The target is a bacterial MIP18 family-like domain-containing protein.

Target sequence: MHIEIDHSNPIALQVLQALKSVLDPELAISIVDLGLIYKIDIHNNKAVIIMTLTTMGCPLFSVMQQDIRQAALSVPEIQEAEIQLTFSPPWSPDKMSNNAKAQLGKF

Starting nanobody, numbered sequentially along the chain: QLQLVESGGGLVQAGGSLRLSCTASGSTRWMGWFRQGPGKEREFVAVIIWKSGKTYYVDSVKGRFTISRDNAKNTLYLQMNSLKSEDTAVYYCAAGSSRDYFTTYWGKGTRVTVSS

Co-folded model of the target and the binder:
Amino acid sequence: MHIEIDHSNPIALQVLQALKSVLDPELAISIVDLGLIYKIDIHNNKAVIIMTLTTMGCPLFSVMQQDIRQAALSVPEIQEAEIQLTFSPPWSPDKMSNNAKAQLGKF
Amino acid sequence: QLQLVESGGGLVQAGGSLRLSCTASGSTRWMGWFRQGPGKEREFVAVIIWKSGKTYYVDSVKGRFTISRDNAKNTLYLQMNSLKSEDTAVYYCAAGSSRDYFTTYWGKGTRVTVSS
Repeated sequence: MHIEIDHSNPIALQVLQALKSVLDPELAISIVDLGLIYKIDIHNNKAVIIMTLTTMGCPLFSVMQQDIRQAALSVPEIQEAEIQLTFSPPWSPDKMSNNAKAQLGKF
Repeated sequence: QLQLVESGGGLVQAGGSLRLSCTASGSTRWMGWFRQGPGKEREFVAVIIWKSGKTYYVDSVKGRFTISRDNAKNTLYLQMNSLKSEDTAVYYCAAGSSRDYFTTYWGKGTRVTVSS
């Protein structure tokens, strides 16, 4: 699991911690454990979250966006959350944590 | 292959109500409604997560639309109240099968036209 994040920024780390509780609605596994979060940027009071999906064109992206926004906004210093979808690089099972792999019974 | 059959579309006056139905041929992990208006991309409307019963809606329909299910019939419903002309679209039922985690199955769609 490799998330591009400024480890010296406590606000960014709080956003990451909040995102750990957000579950993929299909799999019921943390989106962080699935390796869906690529980058977290903090710009003043705005969190920019760069992420992917397990498949291109997943129709439940809007569901995840709602939960991700709610999680990011739970951090007191965050007043705005922007979610950017990318498939560069595309997701692969290798991005999952060992816990997520065990939960899926795959790999 | 999971099959989805929608029904309930039609022509309705603004402020009116309509109920859409979608029957699935097998078990699903989630079912939902999406819509595509003229010249627009298909957009998310509502979804229910089958195991938990948790529901999600796009903001523009909250308070007006209600998604629900009948587990015994493998049937999904969308109750649409206080319809607006902007709700005019082809409504598609969609689902994730219990047997296939990475494939979305789609119905043929049912047309809803809201006249002013």

Every structure and outcome here is a prediction, and none rests on a binding measurement.

## Variant 1: Y56->W

The binder's Y56, just past CDR2, lies against V63 and D67 on a target helix and hydrogen bonds to D67. With tryptophan there, the variant comes out far behind the starting design, which remains the reference. It cannot be placed on the target reliably. The larger ring may fit poorly, and it lacks the hydroxyl that suits an aspartate partner.

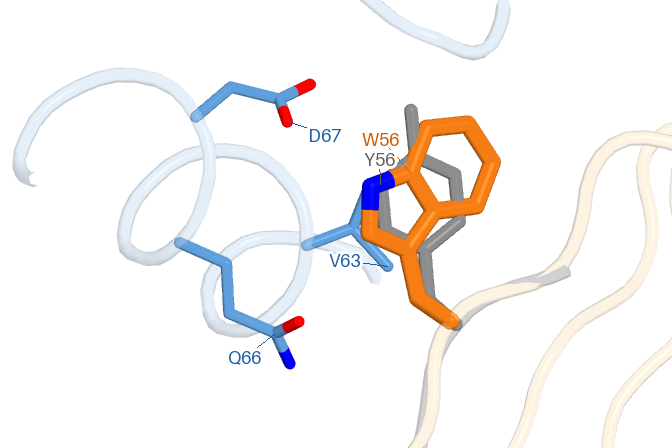
Y56->W laid onto the reference pose, with the old side chain in gray, the new one in orange and target V63, Q66 and D67 in blue. Only one of the repeated predictions is pictured each time, with dashes for its possible hydrogen bonds; the description keeps to bonds found in a majority of the models.

## Variant 2: W30->L

W30, in the binder's CDR1, rests against the target's loop residues E26, P59 and L60. The leucine variant comes out about level in the prediction and is not kept. It docks differently, with L30 against target L53 and M56, so the tie does not show that leucine can do tryptophan's job at the original site.

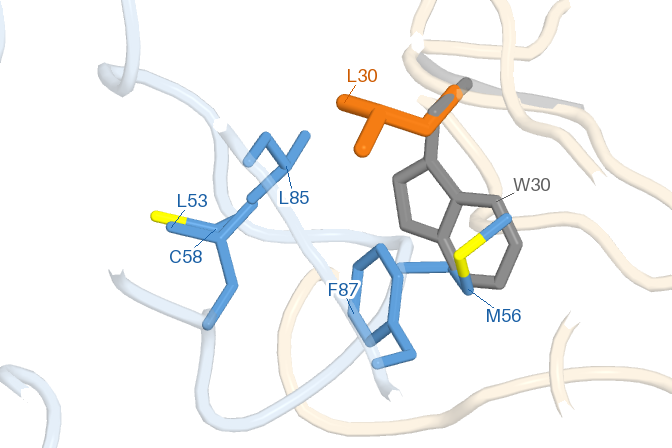
W30->L, with the old binder laid onto the new pose, beside target L53, M56, C58, L85 and F87.

## Variant 3: I49->E

In CDR2, the binder's I49 touches target P25. Glutamate puts the variant far behind, with no dependable binding mode. A charge is probably unwelcome against the proline ring, especially as the target's flanking D24 and E26 are also acidic.

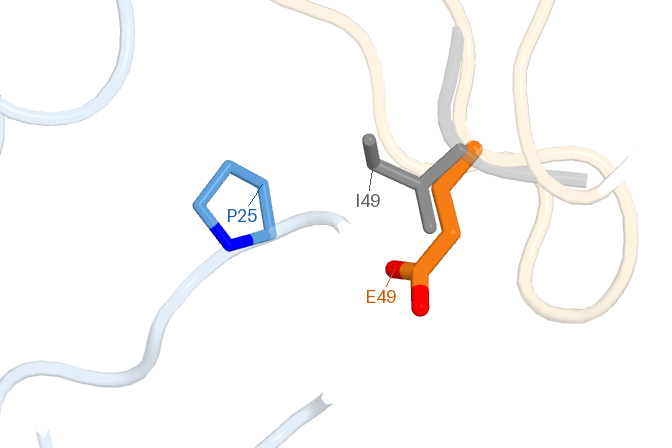
I49->E laid onto the reference pose, next to target P25.

## Variant 4: R29->W + W30->Y

The binder's R29, also in CDR1, forms a salt bridge with target E26 and hydrogen bonds to its backbone, while W30 spans target E26, P59 and L60. Mutating both leaves the design far behind in the prediction. Its placement is uncertain, and the lost charge pair, the smaller ring at 30 or both could be responsible.

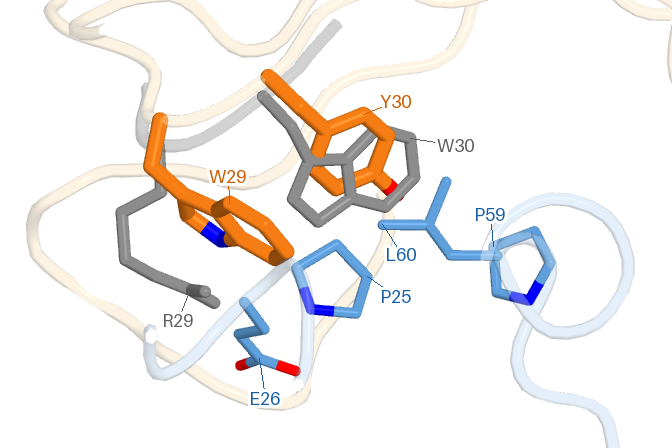
R29->W + W30->Y near target P25, E26, P59 and L60.

## Variant 5: W30->Y + Y101->P

Tyrosine again replaces the binder's W30 over target E26, P59 and L60, and proline replaces Y101, a CDR3 residue that touches target L27. This pair also falls far behind, and no trustworthy complex emerges. Proline could distort CDR3 and tyrosine may fill the tryptophan's site poorly, but the effects cannot be separated.

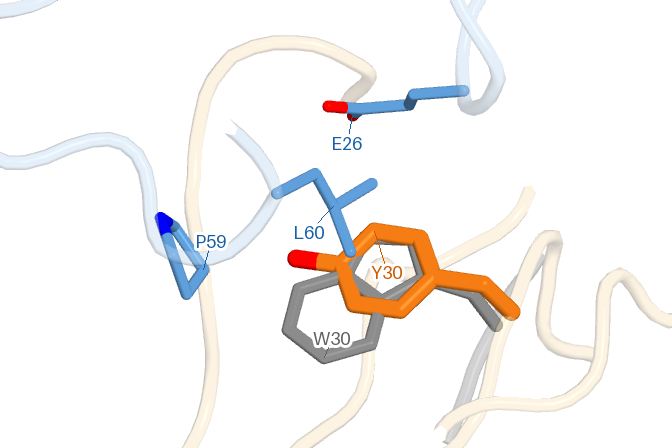
The W30->Y mutation with target E26, P59 and L60.

## Variant 6: F102->R

F102, in the binder's CDR3, sits against target T54 and T55. With arginine, the variant comes out far ahead in the prediction and becomes the reference. The contacts do not explain the gain: R102 has no consistent partner on the target, and binder I49 loses touch with target P25. A positive charge may simply suit this acidic region better than an aromatic ring does.

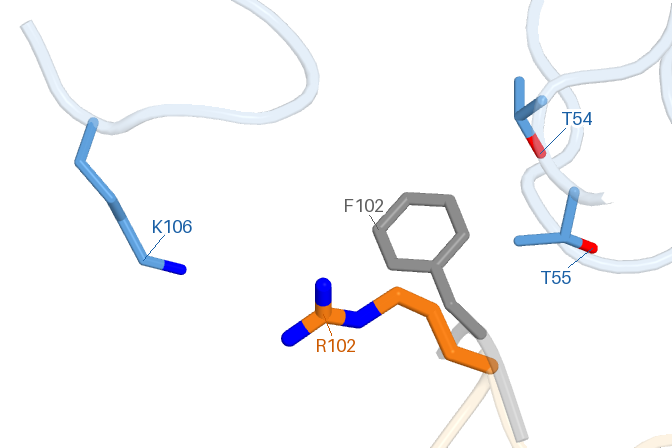
F102->R with target T54, T55 and K106.

## Variant 7: Y56->S

In the new reference, the binder's Y56 lies along target V63, Q66 and D67, still hydrogen bonded to D67. Serine drops the variant far behind and leaves its docking unresolved. Although serine keeps a hydroxyl, it is probably too short to reach the aspartate or cover the helix.

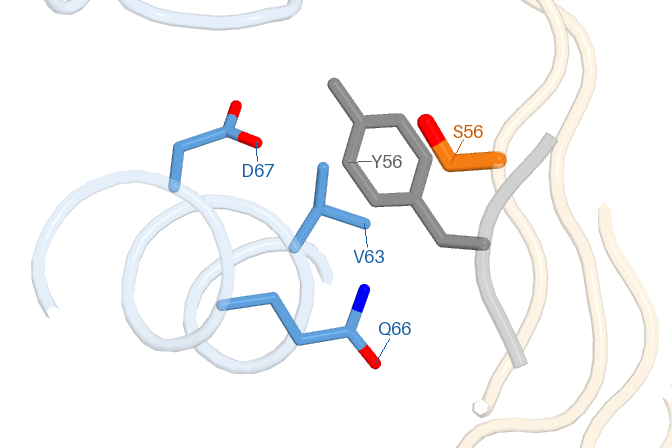
Y56->S beside target V63, Q66 and D67.

## Variant 8: W30->L

Leucine is now tried in the binder carrying R102, where W30 hydrogen bonds to target E26 as well as contacting E26, P59 and L60. This time the prediction puts it far behind, without a credible pose. Leucine offers neither the indole's broad face nor its NH donor. The earlier tie came with a different pose and against a less favored reference, which may explain the contrast.

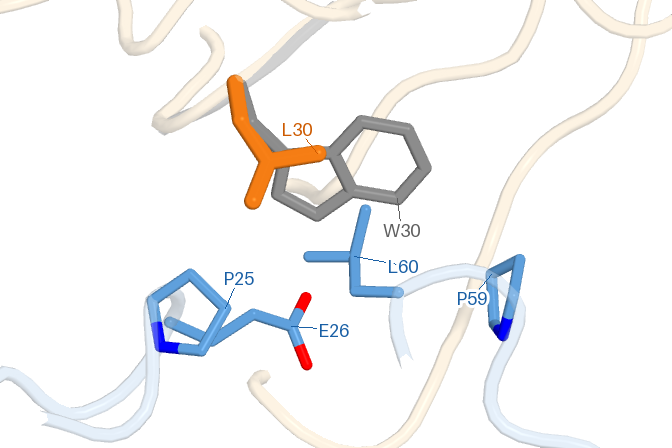
W30->L laid onto the reference pose, among target P25, E26, P59 and L60.

## Variant 9: W30->R + V47->M

The binder's W30 covers target E26, P59 and L60, and its framework residue V47 meets target L60 and V63. The double mutant ends up far behind the reference and has no well-defined position on the target. Arginine could in principle pair with the glutamate, but either mutation may disturb the nonpolar fit around target L60.

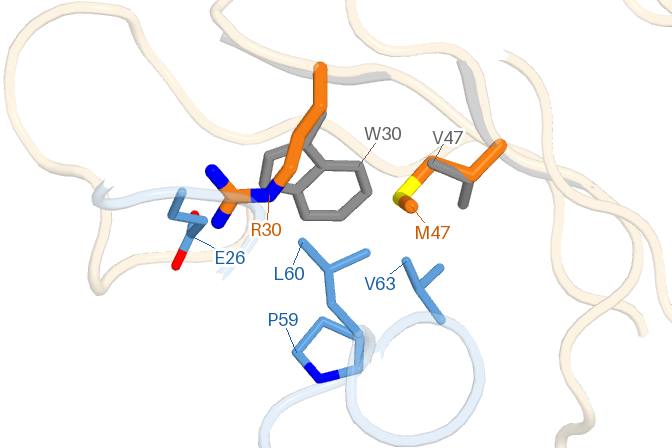
W30->R + V47->M laid onto the reference pose, with target E26, P59, L60 and V63.

## Variant 10: G96->L

G96, early in the binder's CDR3, only grazes target E26. Leucine here comes out far behind. L96 does press against that glutamate, but in the binder's framework F44 loses target S62 and V47 loses target V63. The added bulk seems to lever the binder away from the helix, so a local gain in contact costs more elsewhere.

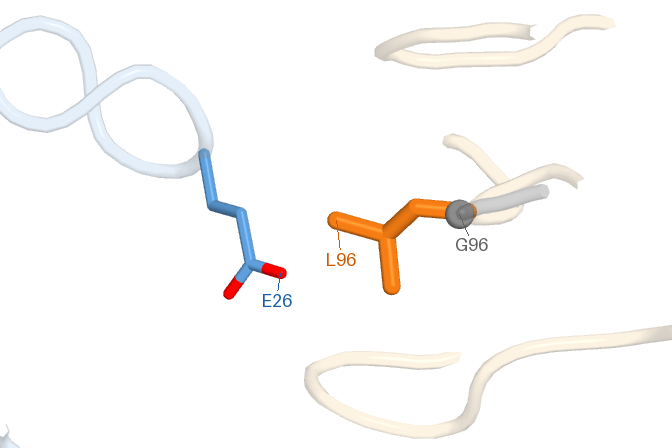
G96->L next to target E26.

## Variant 11: Y56->V + Y101->N

Two binder tyrosines change together: Y56, which lies on target V63, Q66 and D67, and Y101, which touches target L27. The result trails far behind in the prediction, with no reliable complex to inspect. Valine cannot hydrogen bond to the aspartate through its side chain, and asparagine is a polar partner for a leucine, so both may contribute.

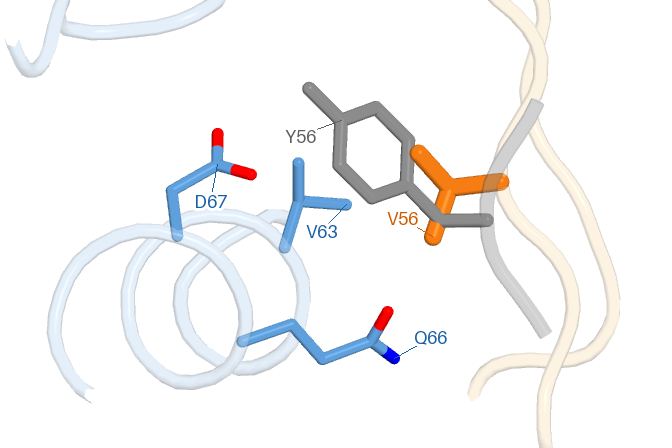
The Y56->V mutation with target V63, Q66 and D67.

## Variant 12: R29->L + G96->L

In this reference, the binder's R29 hydrogen bonds to the backbone of target E26, which G96 just brushes. Leucines at both positions leave the variant far behind, its pose undetermined. G96->L was costly alone and could account for the result, so little can be concluded about L29.

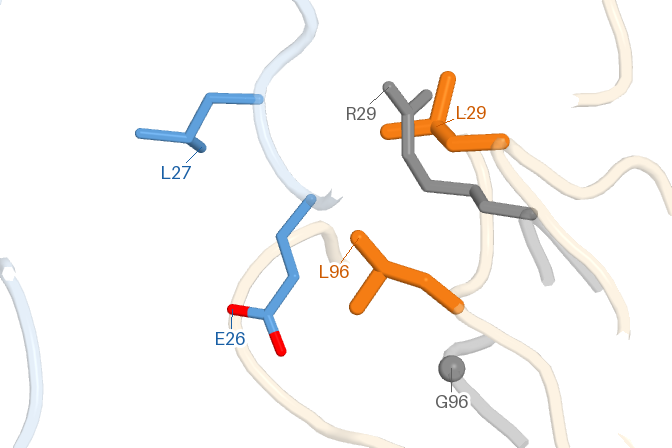
R29->L + G96->L near target E26 and L27.

## Variant 13: W30->M + T104->E

The binder's W30 and its CDR3 residue T104 both touch target P59, and W30 also engages target E26 and L60. Again the variant lands far behind and cannot be docked with confidence. Methionine gives up the indole's hydrogen bond, and glutamate brings a charge to a nonpolar contact. Either could be the cause.

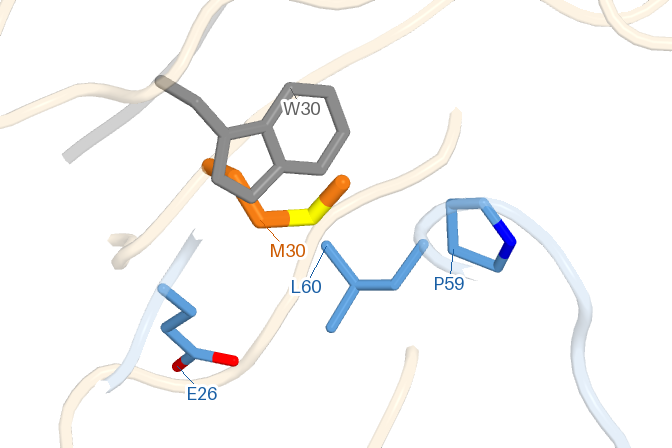
The W30->M mutation with target E26, P59 and L60.

## Variant 14: S97->G + Y101->I

Both mutations fall in the binder's CDR3, where S97 has no lasting target contact and Y101 leans on target L27. Together they come out ahead in the prediction, and both are carried forward in the new reference.

G97 still has no steady partner, and I101 keeps the contact with target L27. The notable change is at binder R102, which now forms salt bridges with target D24 and E26 and lies against L27. A more flexible backbone or a smaller neighbor may let the arginine settle there, though neither mutation is tested alone.

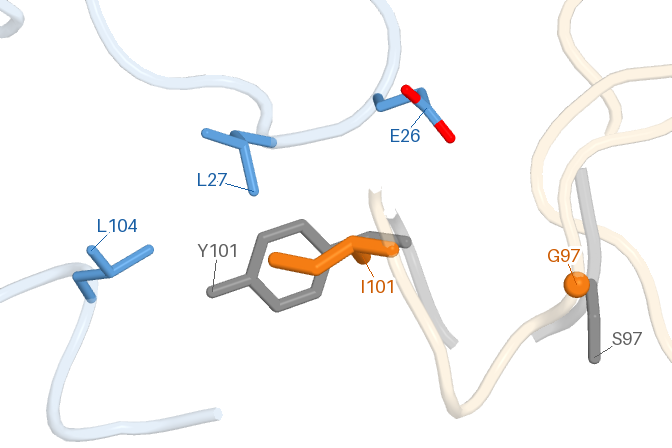
S97->G + Y101->I with target E26, L27 and L104.

## Variant 15: R29->I

By now the binder's R29 makes only glancing contact with target E26 and F107. Isoleucine moves the design ahead, and this variant becomes the reference. I29 fits against target E26. With binder R102 already pairing with that glutamate's charge, a compact nonpolar side chain is plausibly more useful here than a loosely held arginine.

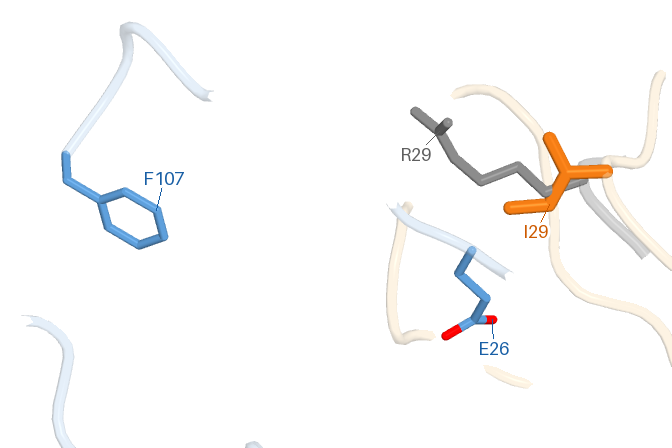
R29->I beside target E26 and F107.

## Variant 16: R102->F

The binder's R102 forms salt bridges with target D24 and E26, touches L27 and hydrogen bonds to T54. Restoring phenylalanine sends the variant far behind. F102 retains only the contact with target L27, which suggests that the charged and polar interactions give arginine its advantage.

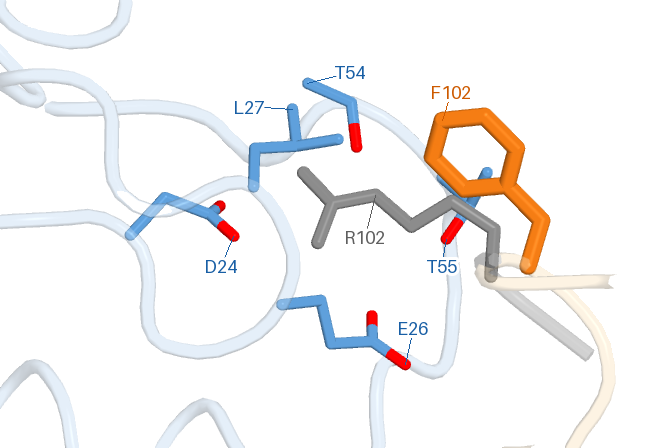
R102->F among target D24, E26, L27, T54 and T55.

## Variant 17: W30->F

Phenylalanine keeps an aromatic ring where the binder's W30 contacts target E26, P59 and L60 and hydrogen bonds to E26. The prediction places it far behind. F30 still reaches target E26 and L60, but the hydrogen bond and the P59 contact disappear, and binder V47 loses target L60 and V63. The full indole appears to help seat the neighboring framework too.

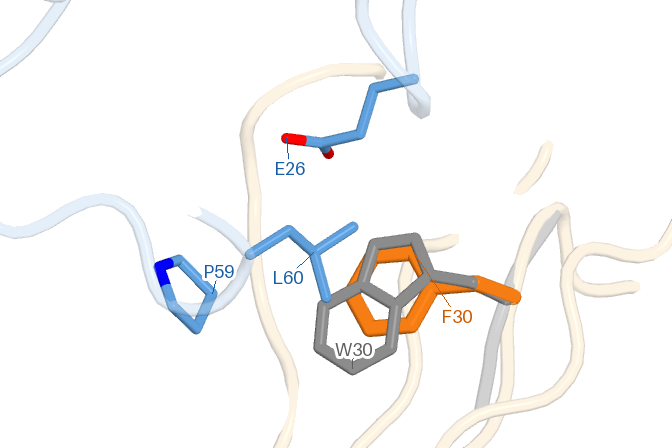
W30->F with target E26, P59 and L60.

## Variant 18: I29->R + R102->E

The binder's I29 rests on target E26, while R102 engages target D24, E26, L27 and T54. This combination comes out far behind, so the reference stands. R29 regains its salt bridge and backbone hydrogen bond with target E26, but E102 keeps only the hydrogen bond to target T54. Undoing R29->I probably explains part of the loss, and placing a negative charge near the target's acidic loop likely adds to it.

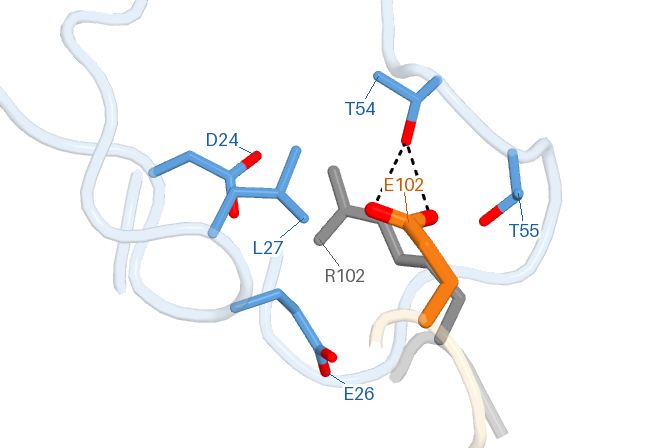
The R102->E mutation among target D24, E26, L27, T54 and T55.

## What the predictions favor

The best design is variant 15, which carries R29->I + S97->G + Y101->I + F102->R. It comes out far ahead of the start, with a confidently predicted interface.

Final sequence: QLQLVESGGGLVQAGGSLRLSCTASGSTIWMGWFRQGPGKEREFVAVIIWKSGKTYYVDSVKGRFTISRDNAKNTLYLQMNSLKSEDTAVYYCAAGGSRDIRTTYWGKGTRVTVSS

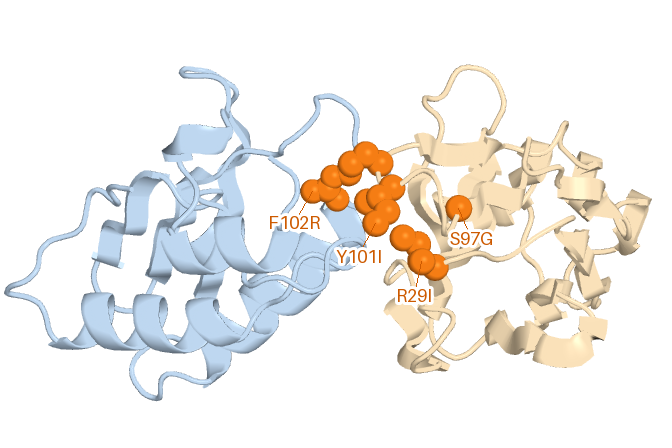
The whole final complex, with the target in pale blue, the binder in pale orange and the side chains that differ from the start as orange spheres.

At the target's acidic loop, the predictions favor arginine at binder position 102, paired with target D24 and E26. Phenylalanine there fares far worse. Compact nonpolar residues accompany it, with binder I29 on target E26 and binder I101 on target L27, although I101 is supported only together with G97.

At the target's P59 and L60, they favor tryptophan at binder position 30, which covers both and also hydrogen bonds to target E26. No replacement improves on it. Binder F34 and T104 add contacts with target P59.

Along the target helix, they favor tyrosine at binder position 56, whose ring covers the surface while it hydrogen bonds to target D67. Neither tryptophan nor serine substitutes for it. The binder's nonpolar F44 and V47 meet target V63, its K54 pairs with target D67, and its Y57 backbone bonds to target Q66, though none of these is tested individually.

The predictions argue against bulk at binder position 96, smaller residues at 30 and 56, and glutamate at 49. Glutamate at 102 or 104 also looks best avoided, on the weaker evidence of double mutants.